# A nanobody against a cyanobacterial four helix bundle

## The helical surface

The binder covers a patch formed by two helices of a four helix bundle protein from Cyanobacteriota. The surface is largely polar, with glutamines and charged side chains among a few hydrophobic ones.

Target sequence: MDDSLQQQSFEFALSIVRLYKKLQARQELIISPQLLRSGTRIGLLIEEAFVAPVPQQSKQIDIAKQEARETYYWLRLLQASRLADVDVTPEITQVKQLLHLIAERESPRESSGKSSSKSSSKSLTTGN

Starting nanobody: EVQLVESGGGLVQPGGSLRLSCAASGRTSIIGTMAWFRQAPGQEREFVAGINFVYRKTLYADSVRGRFTNSRDNSKNTLYLQMNSLRAEDTAVYYCAASSTLLLERLGRLEAYKYWGQGTLVTVSS

In silico complex, binder last:
């Protein structure tokens, strides 16, 4: 619970639950269940990744990224379709920030000119 | 991680003004909220003003509402506190703080802030 990604993904899940309640109150029953599922799964997968053995962490993070991209799609669809009179700009901002944080973990930088590394697309150095 | 550096403190007469700056550096992408706190001698650290970046909402302590303006320069990761109509009771060390919290209700909560500057002294006296 000392990682900002874990904290922000849980807080995003809370925001999605609150948004779901607003959508339900406005009779939006089509997109909101999909949004709830995908939006809350991001944080669940992140928490599972943090307790997983290191080789398995990247798999869980990748699945969380897929859920975040799906959530972003549902939010954009709600915004463009105007199925409910609810402003989803805050949730769009939050999920884009989560995607940015996830991208930082997938492509660790060569942090300080150390030797050994891991690479996302090329040889990595230390990224430890 | 995140480093915060305050500037702009000093000595000013009652009724005067000061502008504090807080420059954030390092992994600033994790910041969801920034705030100013202050601590007078013998007092506990208290909230002054804060900004939630997601909702773009600013909260002020009642004691400074109307006199202080909190603002942010997105391009420079800099938080500003414009302090007008300063009073003797505004004398304190002012701290910049940052949190990864996205929740608006944590904006004024001291416990939400993990990253702190060294502080800048503001003295209001004649």
């Amino acid at each position: 619970m000392d990682d900002s990604l874990q904290q922000q993904s849980f807080e995003f899940a809370l925001s999605i639950v609150r948004l779901y309640k607003k959508l339900q109150a406005r009779q939006e029953l089509i997109i909101s269940p999909q949004l709830l599922r995908s939006g809350t799964r991001i944080g669940l997968l992140i928490e599972e990744a943090f307790v997983a053995p290191v080789p398995q962490q990247s798999k869980q993070i990748d699945i969380a990224k897929q859920e975040a991209r799906e959530t972003y799609y549902w939010l954009r669809l709600l915004q463009a379709s105007r199925l409910a009179d609810v402003d989803v700009t805050p949730e769009i901002t939050q999920v884009k920030q989560l995607l940015h944080l996830i991208a930082e973990r997938e492509s660790p930088r060569e942090s300080s000119g150390k030797s050994s590394s891991k690479s996302s697309s090329k040889s990595l150095t230390t990224g430890n | 991680e995140v480093q915060l550096v305050e500037s702009g403190g000093g000595l000013v007469q009652p009724g005067g003004s000061l502008r504090l700056s807080c420059a954030a550096s390092g992994r600033t992408s994790i910041i969801g909220t920034m705030a100013w706190f202050r601590q007078a001698p013998g007092q506990e650290r208290e909230f002054v003003a804060g900004i939630n970046f997601v909702y773009r909402k600013t909260l002020y302590a009642d004691s400074v509402r109307g006199r202080f303006t909190n603002s942010r320069d997105n391009s420079k990761n800099t938080l500003y506190l414009q302090m007008n109509s300063l009073r003797a009771e505004d004398t304190a060390v002012y701290y910049c703080a940052a949190s990864s919290t996205l929740l608006l209700e944590r904006l004024g909560r001291l416990e939400a802030y993990k990253y702190w500057g060294q502080g800048t002294l503001v003295t209001v006296s004649s």

Numbering is sequential along each chain and follows no antibody scheme. All structures here, and all verdicts on stronger or weaker binding, come from computation rather than experiment.

The nanobody's CDR1 loop spans both helices, CDR2 sits by target Pro90, and CDR3 follows the first helix from Gln7 to Arg18. Each candidate makes substitutions in the binder, starting from the best design so far.

## The three loops on the helices

The first candidate changes isoleucine 30 to proline and arginine 106 to isoleucine. Ile30 rests against target Ser4 and makes a backbone hydrogen bond to Gln8, while Arg106 only grazes target Glu11. Predicted binding is far weaker, with no reliable pose. Proline restricts the backbone and lacks an amide hydrogen, so it may disturb CDR1, though either substitution could be responsible.

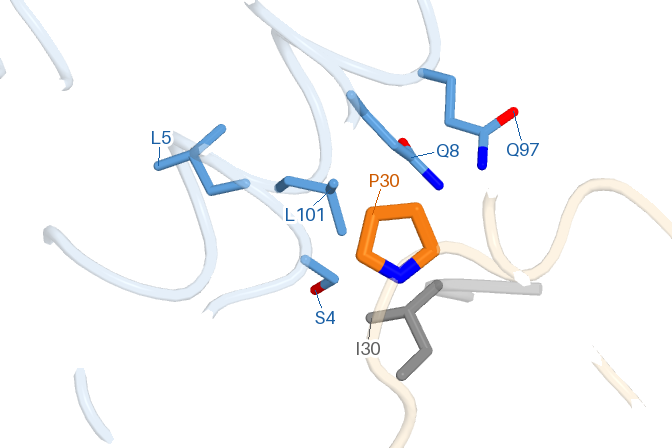
Isoleucine 30 to proline, overlaid on the earlier pose, with the old side chain gray, the new one orange and target residues including Ser4 and Gln8 blue. Dashes in these pictures mark polar contacts in a single prediction; some don't hold up in repeat predictions, and the text doesn't count them.

In CDR3, the next candidate changes threonine 101 to glutamine, leucine 102 to arginine and leucine 103 to alanine. All three original residues touch target Glu11, and Leu102 also lies against Gln8 and Gln94. It comes out far behind in the prediction and cannot be placed confidently. Losing both leucines plausibly strips away much of the loop's nonpolar packing.

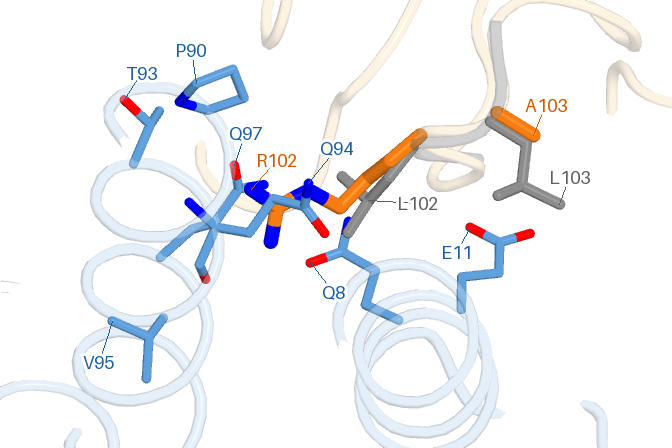
Leucine 102 to arginine and leucine 103 to alanine, on the earlier pose near target Gln8, Glu11 and Gln94.

Arginine 27 to tyrosine is paired with valine 54 to leucine. Arg27 forms a salt bridge with target Glu104, and Val54 sits against target Pro90 and Gln94. The pair is expected to hurt greatly, and its contacts are uncertain. Neutral tyrosine cannot keep the salt bridge, which may contribute.

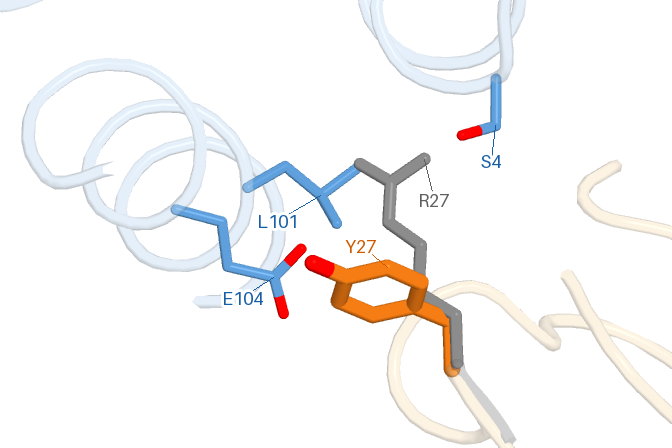
Arginine 27 to tyrosine, on the earlier pose near target Leu101 and Glu104.

Another candidate changes arginine 27 to serine, tyrosine 55 to phenylalanine and serine 100 to asparagine. Besides the Arg27 bridge, this involves Tyr55's contact with target Pro90 and Ser100's hydrogen bonds to target Gln7 and Gln8. Predicted affinity is much lower, and no clear pose emerges. The lost charge is again a suspect.

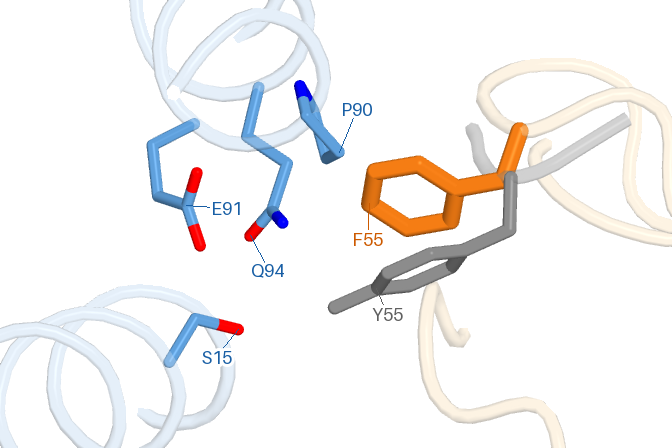
Tyrosine 55 to phenylalanine, on the earlier pose near target Pro90 and Gln94.

Arginine 27 to tryptophan alters that partner of target Glu104 alone. It is predicted to be severely damaging, leaving the binder's placement unresolved. Here the position is isolated, and the likely lesson is that a large aromatic surface cannot stand in for arginine's charge pairing.

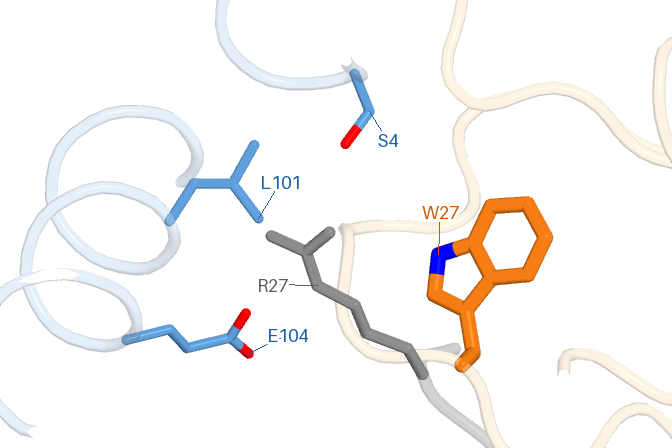
Arginine 27 to tryptophan, on the earlier pose near target Ser4, Leu101 and Glu104.

## The fringe of CDR2

Arginine 56 to glutamate reverses the charge of a residue with no lasting target contact. This candidate comes out ahead in the prediction and becomes the best design so far. Glu56 makes no lasting contact either, so the contacts do not explain the gain.

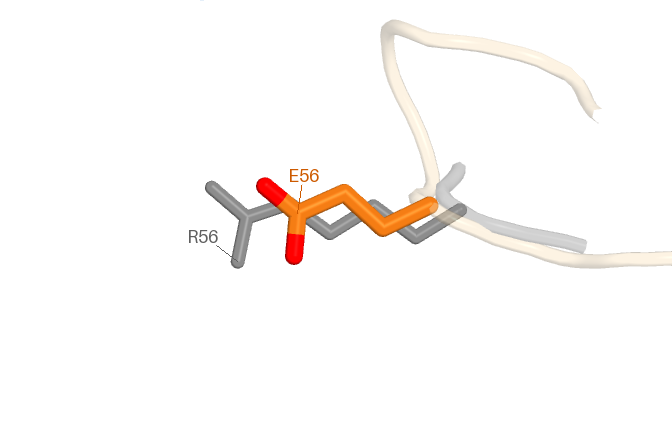
Arginine 56 to glutamate, with no target residue near enough to draw.

## CDR3 around target Glu11, and the neighboring loops

Leucine 102 to methionine comes with arginine 106 to lysine. Leu102 lies against target Gln8 and Gln94, its backbone bonded to Glu11, and in the current model Arg106 forms a salt bridge with that glutamate. Predicted binding is stronger, and both substitutions are carried forward. Met102 keeps leucine's contacts, while Lys106 only brushes Glu11. Flexible methionine may fit better between the glutamines, but neither change can be credited alone.

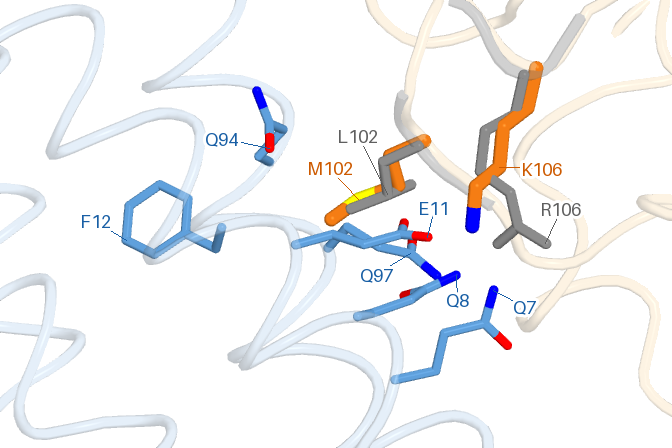
Leucine 102 to methionine and arginine 106 to lysine, with target Gln8, Glu11, Phe12 and Gln94.

Next come isoleucine 30 to leucine, leucine 103 to arginine and glutamate 105 to aspartate. Ile30 touches target Ser4 and Gln8, Leu103 leans on target Glu11, and Glu105 pairs with target Arg18. The set is expected to hurt badly and yields no dependable pose. Aspartate may be too short for the salt bridge, and the new arginine could repel Arg18.

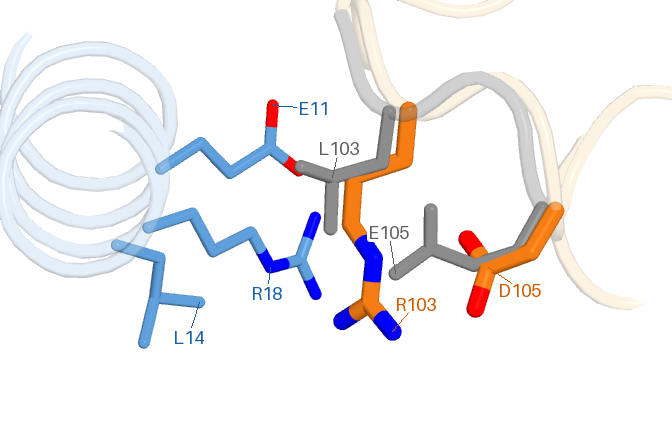
Leucine 103 to arginine and glutamate 105 to aspartate, on the earlier pose near target Glu11, Leu14 and Arg18.

Serine 100 to isoleucine and leucine 103 to proline replace residues that meet target Gln7, Gln8 and Glu11. Predicted affinity is far lower, with no trustworthy contacts to inspect. Proline could distort CDR3, or isoleucine could crowd the helix.

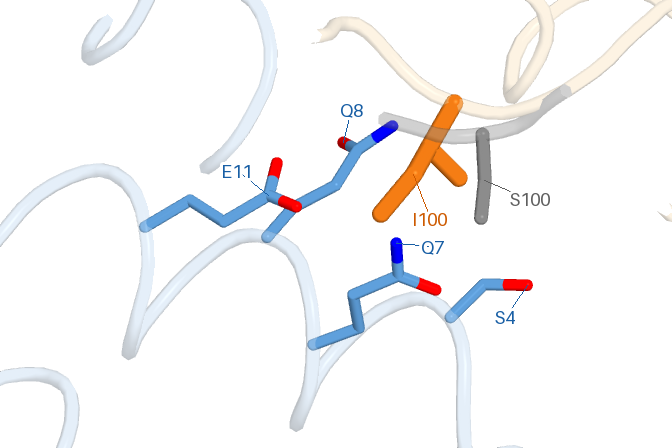
Serine 100 to isoleucine, on the earlier pose near target Gln7 and Gln8.

A candidate spanning all three loops changes serine 29 to proline, valine 54 to isoleucine and leucine 103 to isoleucine. Ser29 hydrogen bonds to target Gln97 and Glu104, Val54 meets target Pro90 and Gln94, and Leu103 meets target Glu11. It falls far behind in the prediction, without a settled pose. Proline's removal of the serine hydroxyl and amide hydrogen is one plausible cause.

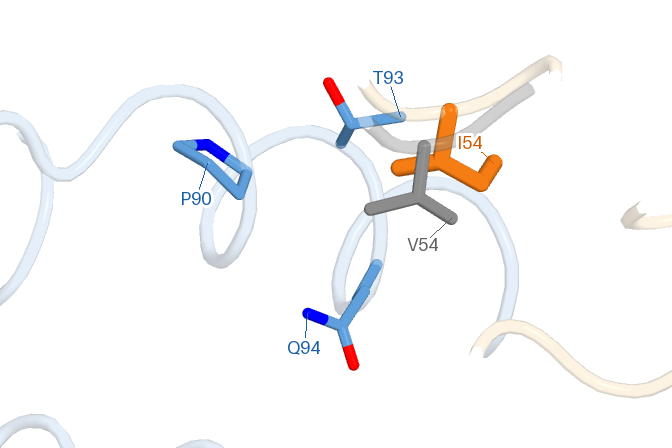
Valine 54 to isoleucine, on the earlier pose near target Pro90, Thr93 and Gln94.

Methionine 102 to phenylalanine is combined with arginine 109 to glutamine. Met102 touches target Gln8, Glu11 and Gln94, whereas Arg109 has no regular partner. The combination is predicted to be highly damaging. The binder shifts, putting Phe102 against target Phe10, and Gln109 has no regular partner either. A rigid ring may not fit where methionine lies.

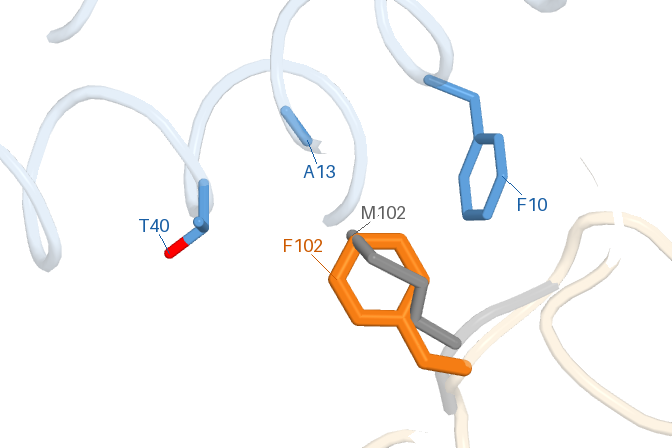
Methionine 102 to phenylalanine, with the earlier binder overlaid on the new pose near target Phe10, Ala13 and Thr40.

## The charged edges and the center of the patch

The next substitutions are arginine 27 to serine, serine 29 to leucine and glutamate 105 to arginine. Arg27 now bridges to target Asp2 as well as Glu104, Ser29 bonds to target Gln97 and Glu104, and Glu105 pairs with target Arg18. Predicted binding is much weaker, and the pose is uncertain. Charge pairing is probably lost at both ends of the patch.

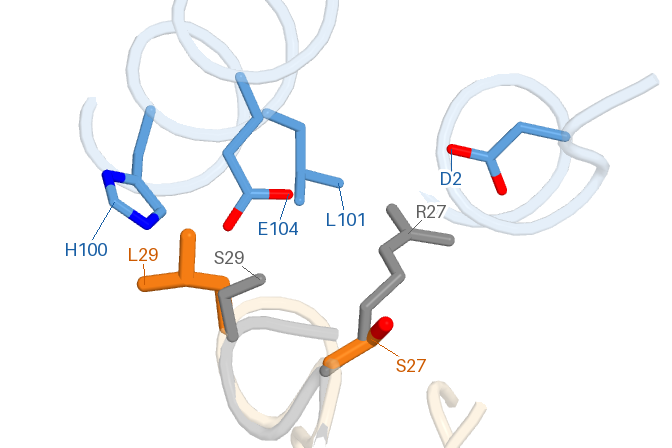
Serine 29 to leucine and arginine 27 to serine, on the earlier pose near target Asp2 and Glu104.

Tyrosine 55 to aspartate, methionine 102 to tryptophan and leucine 103 to proline alter the packing against target Pro90, Gln8, Gln94 and Glu11. Together they are expected to hurt severely, and no convincing pose results. Tryptophan may be too bulky, as suspected for phenylalanine, although the other changes also remove nonpolar surface.

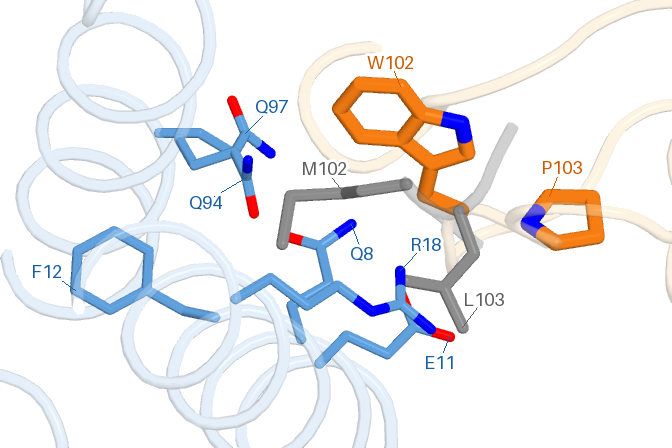
Methionine 102 to tryptophan and leucine 103 to proline, on the earlier pose near target Gln8, Glu11 and Gln94.

Arginine 27 to lysine, valine 54 to methionine and threonine 101 to tyrosine involve the salt bridges to target Asp2 and Glu104, the packing at Pro90 and Gln94, and a hydrogen bond to Glu11. Predicted affinity is much lower, with the binder's position in doubt. Lysine keeps the charge, so its shorter reach or the added bulk elsewhere may be responsible.

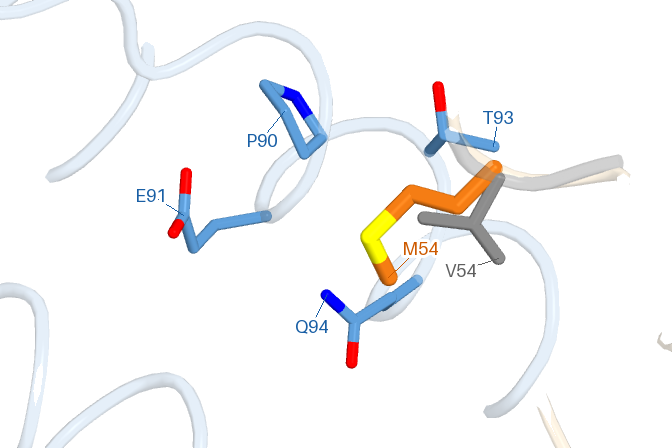
Valine 54 to methionine, on the earlier pose near target Pro90 and Gln94.

Isoleucine 30 to leucine returns alongside leucine 103 to tyrosine. Ile30 contacts target Ser4 and Gln8, and Leu103 contacts target Glu11. This candidate comes out far behind in the prediction and lacks a reliable pose. Side-chain shape seems to matter at one or both positions.

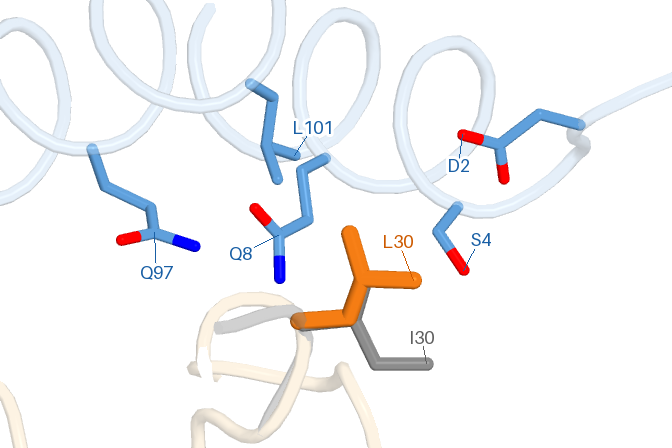
Isoleucine 30 to leucine, on the earlier pose near target Ser4, Gln8 and Leu101.

Another candidate changes glycine 32 to glutamine, serine 100 to valine and threonine 101 to serine. Gly32, in CDR1, has no lasting contact, Ser100 bonds to target Gln7 and Gln8, and Thr101 bonds to target Glu11. The set is predicted to be advantageous and is kept. Gln32 lies against target Gln97 and hydrogen bonds to it. Val100 trades the Gln7 hydrogen bond for packing while keeping the backbone bond to Gln8, and Ser101 still bonds to Glu11. Met102 gains packing against target Glu11 and Phe12. The new glutamine pairing and a closer fit of CDR3 may both contribute, but their effects cannot be separated.

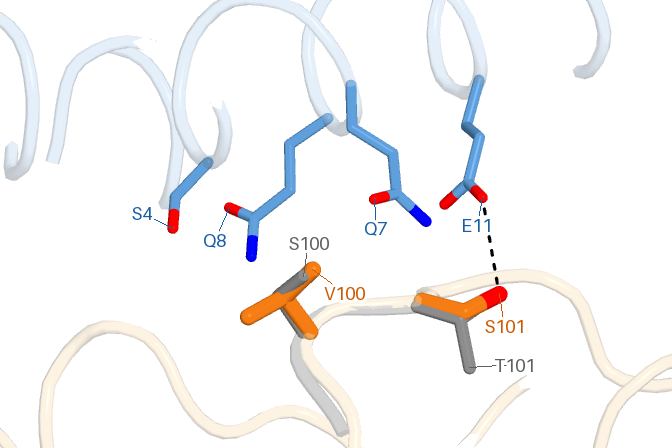
Serine 100 to valine and threonine 101 to serine, with target Ser4, Gln7, Gln8 and Glu11.

## The whole interface

The best design overall carries Gln32, Glu56, Val100, Ser101, Met102 and Lys106, and comes out far ahead of the start in the prediction, with a confidently modelled interface.

Final nanobody: EVQLVESGGGLVQPGGSLRLSCAASGRTSIIQTMAWFRQAPGQEREFVAGINFVYEKTLYADSVRGRFTNSRDNSKNTLYLQMNSLRAEDTAVYYCAASVSMLLEKLGRLEAYKYWGQGTLVTVSS

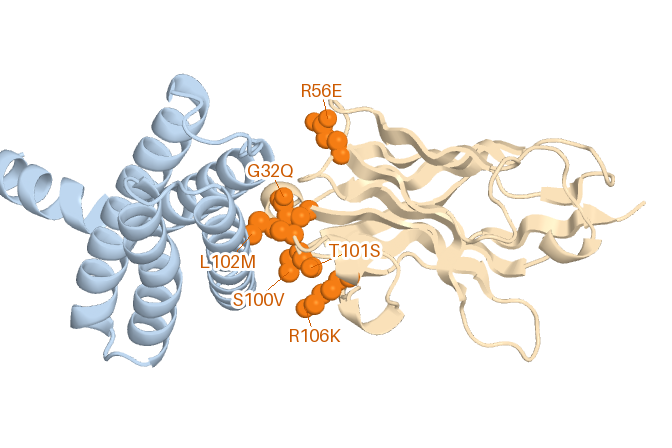
The final complex, with the target pale blue, the binder pale orange and side chains that differ from the start as orange spheres.

The predictions favor a binder that complements the target's charges: Arg27 with target Glu104, Glu105 with target Arg18 and, in the final model, Lys106 and Lys114 with target Glu11 and Asp3. They also favor hydrogen bonding side chains at positions 29 and 32, facing target Glu104 and Gln97, and a small hydroxyl residue at 101, facing Glu11.

For packing, the preferred arrangement is a flexible methionine at 102, aliphatic residues of modest size at 30, 54, 100 and 103, and Tyr55 over target Pro90. Glutamate is favored over arginine at 56, for reasons the contacts do not reveal.

The clearest thing to avoid is trading Arg27 for an aromatic residue. Prolines in the contact loops, aromatic rings at 101 to 103 and replacements of Ile30, Val54, Leu103 or Glu105 also accompany much weaker predicted binding, though that evidence comes only from combined substitutions.